Designing a minibinder against a bacterial TIGR04076 family protein

The target was a bacterial TIGR04076 family protein, or possibly one domain of it: MANYKIKCEAVDIRGESGTCPGSAKCRKGEIYILAARTPEPGGMCGRAFAAVHPMAFAMRWSEKMEWEKAEHVDVICPDGFVTYRLSRIKE

The starting binder had this sequence: GMLESEVKRILRKLSKRFGFYFQPVREGNVVFIVILLKSSNVDLRKLKRKLRYYFKRIAKKYGVNVMVYIFDKNGGLIEELKFYKN

Predicted starting complex, target first:
Amino acid sequence: MANYKIKCEAVDIRGESGTCPGSAKCRKGEIYILAARTPEPGGMCGRAFAAVHPMAFAMRWSEKMEWEKAEHVDVICPDGFVTYRLSRIKE
Amino acid sequence: GMLESEVKRILRKLSKRFGFYFQPVREGNVVFIVILLKSSNVDLRKLKRKLRYYFKRIAKKYGVNVMVYIFDKNGGLIEELKFYKN
Repeated sequence: MANYKIKCEAVDIRGESGTCPGSAKCRKGEIYILAARTPEPGGMCGRAFAAVHPMAFAMRWSEKMEWEKAEHVDVICPDGFVTYRLSRIKE
Repeated sequence: GMLESEVKRILRKLSKRFGFYFQPVREGNVVFIVILLKSSNVDLRKLKRKLRYYFKRIAKKYGVNVMVYIFDKNGGLIEELKFYKN
């Protein structure tokens, strides 16, 4: 039975600065681990987490989803700036 | 189980009509359903009406909470529907 931790990486940020203009100031390359608890340390942007969590939850409890590309899924933050890439951490 | 089979049957039928990918998962008494729309042309209002009809009934029938999350084709979360057993 599947029960994965999910690697969540900020792989693209739209705009010239490479930093999200929102108050969380997400930068390209930030990595978060999504499991039963919210990410640590420092925490993920709360608005982004709300959008990413449902996809991550589905990935945690499945071996594969039909729309995965190279074993990852991309989710865009609610404001449209950051693309988060989700993949299962397989040990 | 009968719950998982019925959920998948409903989703397969709706997915053929409206054009989406789906992944139901379950943890305890919570069913999470992720839907990814295949195009921007999906009649979202009608899809939501059908999801409410079926998953209100599922929540009561099986005593579970059902959460449905709809992502557009680009991976943006656009809708959240919640159905509680009570």

Every structure and binding verdict here came from computed predictions, not measurements.

We began with Gln23Ile and Phe32Ala in the binder, and my read of the prediction was a large loss in affinity. Gln23, on the first strand, had rested against target Ser62, Met65 and Trp67, and Phe32, on the second, against target Phe57. The variant could not be placed reliably. Losing either the polar amide or the ring could have been responsible.

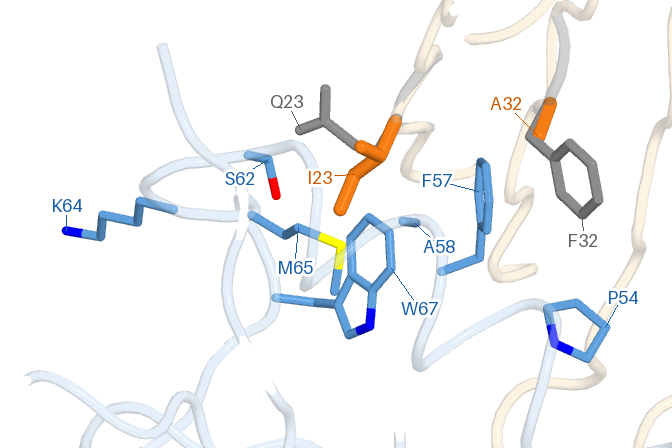
Gln23Ile and Phe32Ala are laid onto the earlier pose near target Phe57, Ser62, Met65 and Trp67, with old side chains gray, new ones orange and target residues blue. Here and below, any dashes link polar atoms that lie close in one sampled model; a bond that most other predictions lack is treated as absent in the text.

After Tyr21Trp and Val34Tyr, the binder was predicted to fall far below the current lead in affinity. Tyr21 had lain against target Glu66 and Trp67, and Val34 against target Met55, Ala58 and Trp67. Both strand residues grew, so crowding was plausible, but no trustworthy complex emerged to show where.

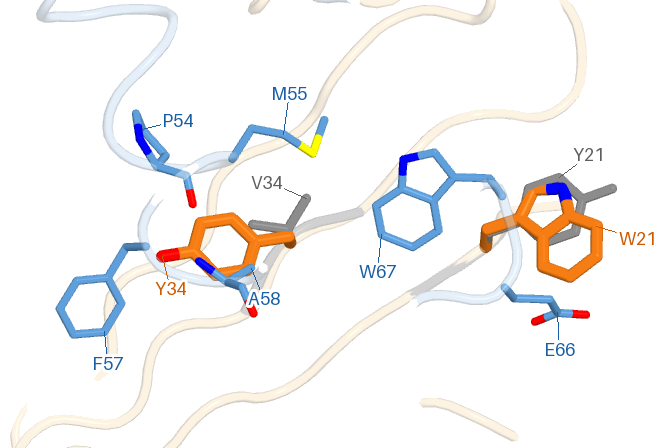
Tyr21Trp and Val34Tyr are overlaid on the earlier pose near target Met55, Ala58, Glu66 and Trp67.

Leu36Phe rendered the binder much less sticky in the modelling. Leu36, on the second strand, had touched target Trp67, and with phenylalanine the binding arrangement became uncertain. I inferred that a broad, rigid ring fitted poorly beside that tryptophan.

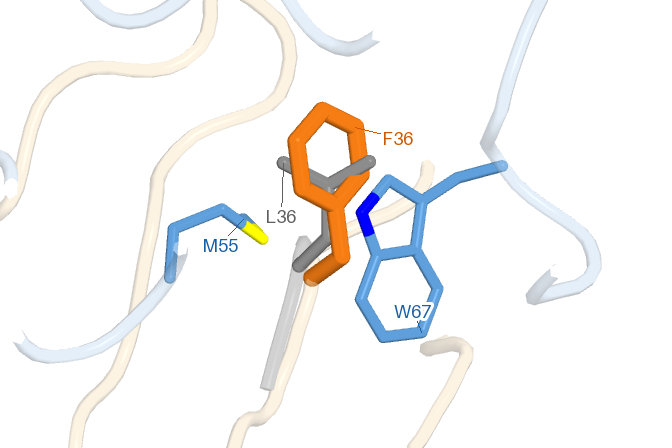
Leu36Phe is shown with target Met55 and Trp67.

The complex with the Phe32Asn variant was predicted to be far weaker than the current lead's. Its geometry was unresolved, but a small polar amide would be a poor cover for target Phe57, which suggested that binder position 32 needed a hydrophobic side chain.

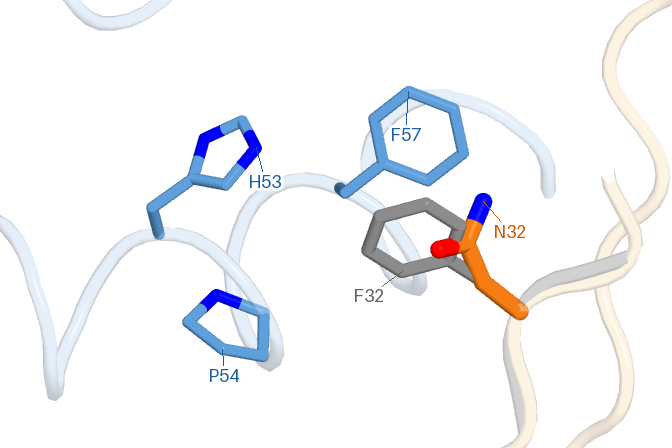
Phe32Asn is laid onto the earlier pose beside target His53, Pro54 and Phe57.

For Lys8Arg, the prediction suggested no real difference in affinity. This residue on the binder's first helix kept its positive charge and made no consistent contact with the target in either form.

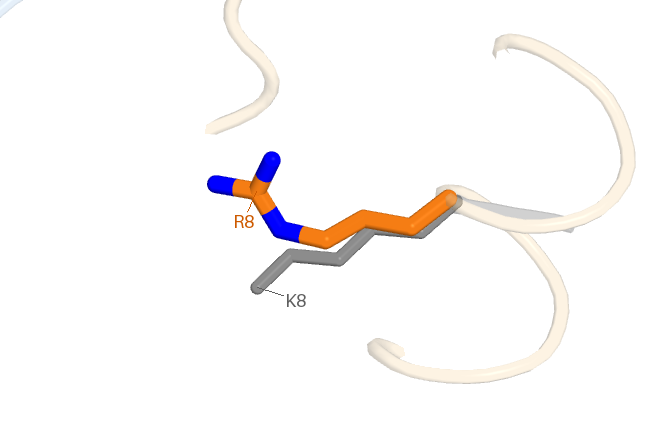
Lys8Arg is shown with no target residue close enough to draw.

After Glu27Val, predicted affinity dropped steeply. Glu27, on the binder's first strand, had leaned on target Phe57 and Trp61, and the variant had no dependable placement. Glutamate can lay its methylene groups against rings while its charge stays in water, and valine may have lacked that reach or polar tip.

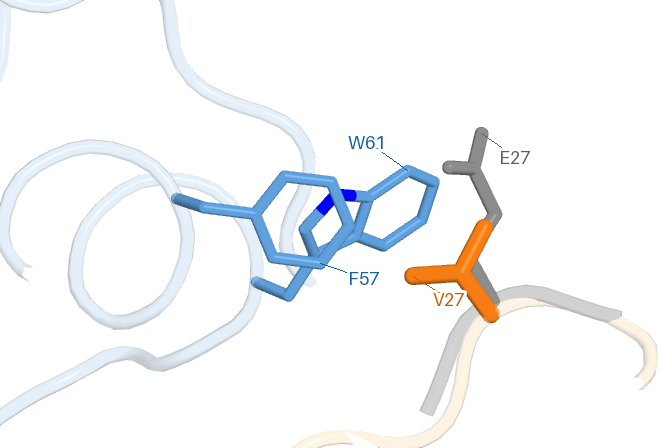
Glu27Val is overlaid on the earlier pose next to target Phe57 and Trp61.

Glu27Leu with Phe71Tyr left the binder far less sticky in the calculation, with no clear bound arrangement. Leucine removed the charge beside target Phe57 and Trp61. Tyrosine added a hydroxyl to a third-strand ring that had met target Pro54, Met55 and Val75. The valine result made me suspect position 27, though this pair could not settle it.

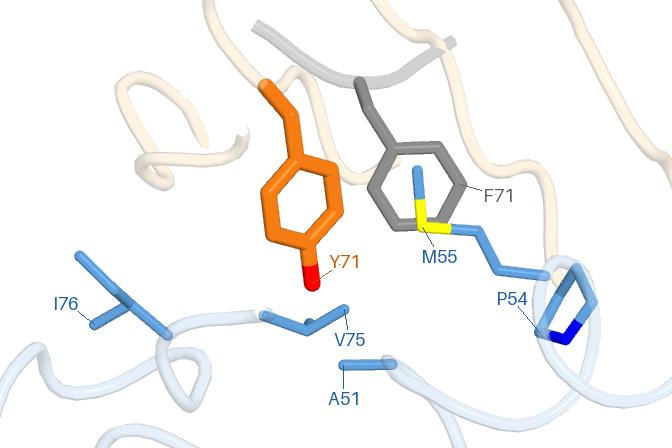
Phe71Tyr is shown among target Ala51, Pro54, Met55, Val75 and Ile76.

The Val34Phe complex was predicted to hold together far less tightly than the current lead's, and could not be modelled convincingly. Binder Val34 had nestled among target Met55, Ala58 and Trp67. Together with the earlier tyrosine variant, this suggested a space too small for a ring.

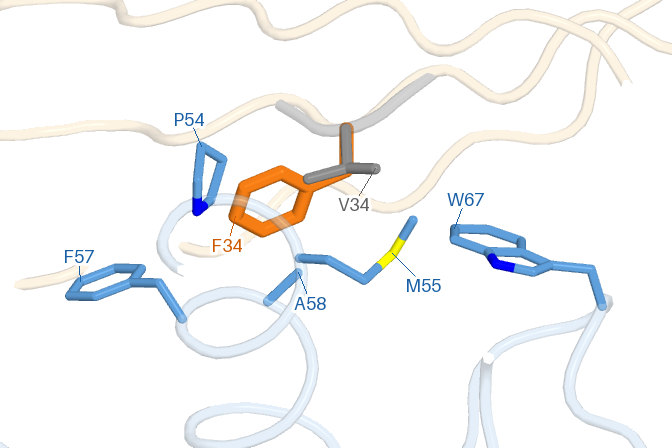
Val34Phe is laid onto the earlier pose near target Met55, Ala58 and Trp67.

My read on Gln23Glu was a large predicted loss in affinity. Glutamate nearly matches glutamine in shape, yet the fit against target Ser62, Met65 and Trp67 gave way to an uncertain complex. Perhaps this loop disfavored a partly buried charge, or needed the neutral amide itself.

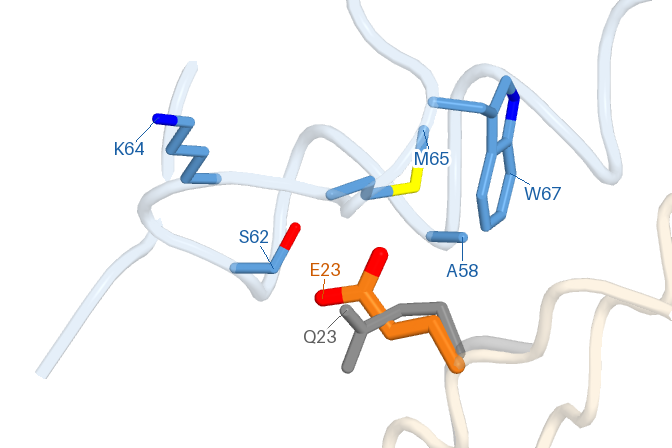
Gln23Glu is overlaid on the earlier pose beside target Ser62, Lys64, Met65 and Trp67.

After Phe22Leu, the binder was expected to lose much of its affinity, and its position on the target was unclear. Phe22 had only grazed target Trp67, so contacts did not explain this. The ring may have supported the binder's first strand, between Tyr21 and Gln23.

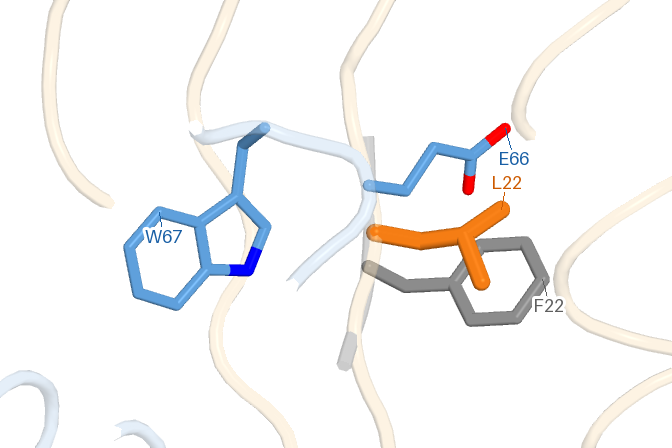
Phe22Leu is shown with target Glu66 and Trp67.

Leu36Met made the binder stickier in the prediction, and this variant became the current lead. Methionine met target Trp67, just as leucine had. Its flexible, unbranched chain and polarizable sulfur may have settled against the indole more comfortably than branched leucine or rigid phenylalanine.

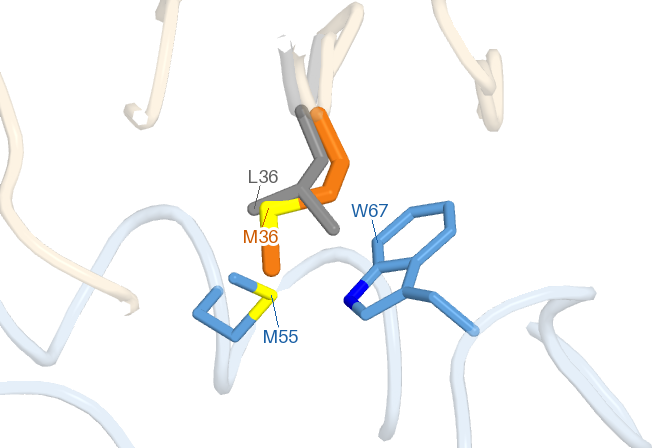
Leu36Met is shown beside target Met55 and Trp67.

With Phe71Gln added, the complex was predicted to be far looser than that of the current lead, which kept Phe71. No credible placement emerged. Target Pro54, Met55 and Val75 offered a greasy surface, which a flexible polar amide presumably covered less well than a ring.

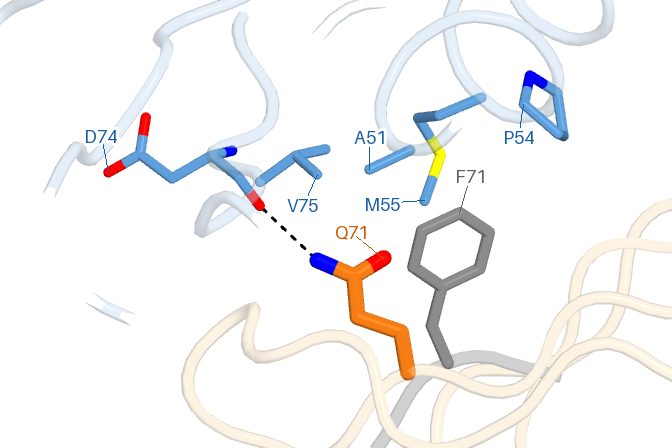
Phe71Gln is shown near target Ala51, Pro54, Met55 and Val75.

I read the prediction for Gly76Leu as a gain in affinity, and it joined Met36 in the current lead. The binder's loop glycine had only brushed target Ile76, whereas leucine pressed against it. The added hydrophobic burial probably outweighed a loss elsewhere, where binder Phe71 gave up its contact with target Pro54.

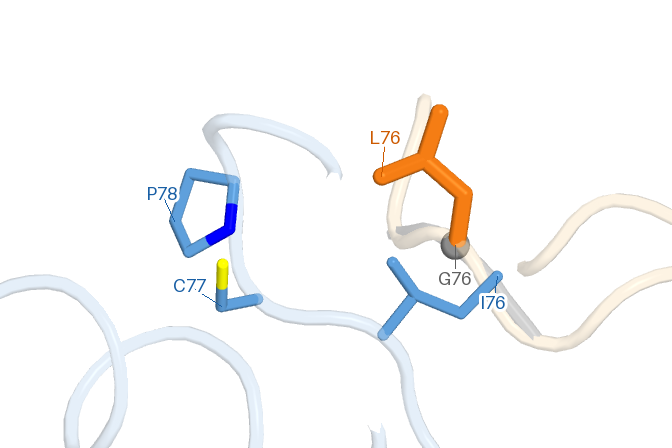
Gly76Leu is shown with target Ile76, Cys77 and Pro78.

After Gly1Ser and Phe32Val, the binder showed higher predicted affinity, and both replacements were carried forward. Neither residue at the binder's N-terminus engaged the target consistently. Phe32 had by then been touching target His53 and Phe57, and valine retained only Phe57. A compact hydrophobic group apparently sufficed there, but the contacts did not explain the gain, and neither replacement was tested alone.

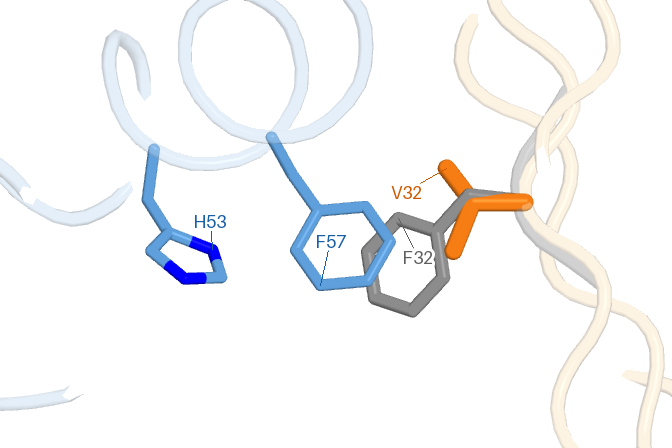
Phe32Val is shown beside target His53 and Phe57.

Val30Leu with Phe71Tyr left the binder about as sticky as the current lead in the modelling, and neither was kept. On the second strand, Leu30 just reached target Phe57, which valine had not steadily touched. Tyr71 preserved the contacts with target Met55 and Val75 and added hydrogen bonding to the backbone of target Ala51 and Met55. The cost of taking its hydroxyl out of water may have offset that benefit.

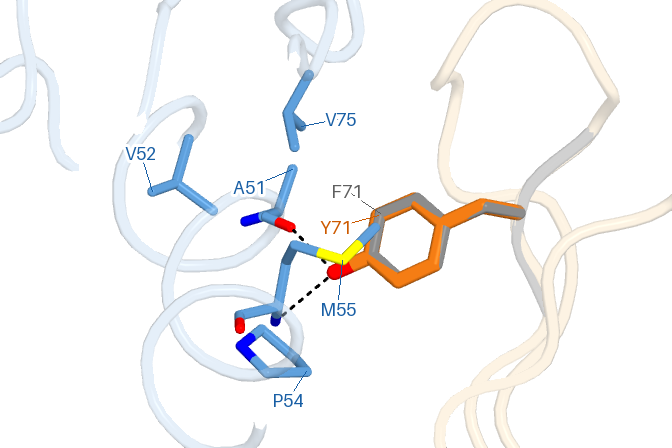
Phe71Tyr is shown among target Ala51, Val52, Pro54, Met55 and Val75.

The complex with Val32Leu and Phe71Tyr was predicted to be about as tight as that of the current lead, which stayed unchanged. Binder Leu32 reached target Pro54 as well as Phe57, and Tyr71 made the same backbone hydrogen bonds, with no net gain. Tyrosine's acceptance in both pairs pointed further toward Glu27Leu as the cause of the earlier loss, although the surrounding sequence had since changed.

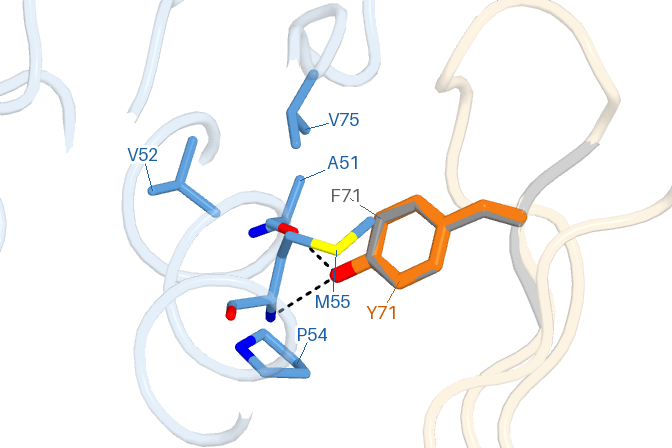
Phe71Tyr, from the variant with Val32Leu, is shown near target Ala51, Pro54, Met55 and Val75.

The best design overall carried Gly1Ser, Phe32Val, Leu36Met and Gly76Leu. It was predicted to bind far better than the starting design, with a confidently modelled interface.

Its sequence was: SMLESEVKRILRKLSKRFGFYFQPVREGNVVVIVIMLKSSNVDLRKLKRKLRYYFKRIAKKYGVNVMVYIFDKNGLLIEELKFYKN

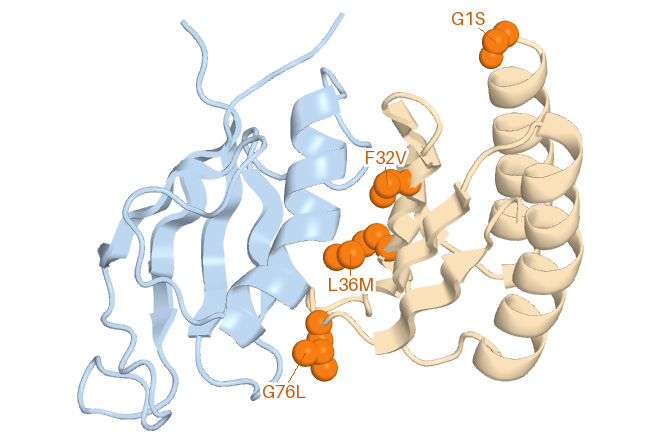
The final complex is shown with the target pale blue, the binder pale orange and the side chains that differ from the start as orange spheres.

So what did this target want? The predictions favored closely fitted, largely hydrophobic binder strands across its helical surface and the loop bearing Trp67. Around that tryptophan they favored binder Tyr21, neutral Gln23, small Val34 and flexible Met36, with Phe22 as a likely support. Target Phe57 was met by binder Val25, Glu27 and an aliphatic residue at 32, valine or leucine. Binder position 71 suited a ring against target Met55 and Val75, and position 76 a leucine against target Ile76. Binder Tyr69 on target Pro54, Leu77 on target Ala51, and Gly75, with its backbone hydrogen bond to target Ile76, completed the interface, though these and Val25 were never varied.

The predictions argued against rings at binder positions 34 and 36, a negative charge at 23, polar amides at 32 and 71, and trading Glu27 or Phe22 for an aliphatic residue. They favored a good fit of size and polarity, since extra contacts alone did not always raise predicted affinity.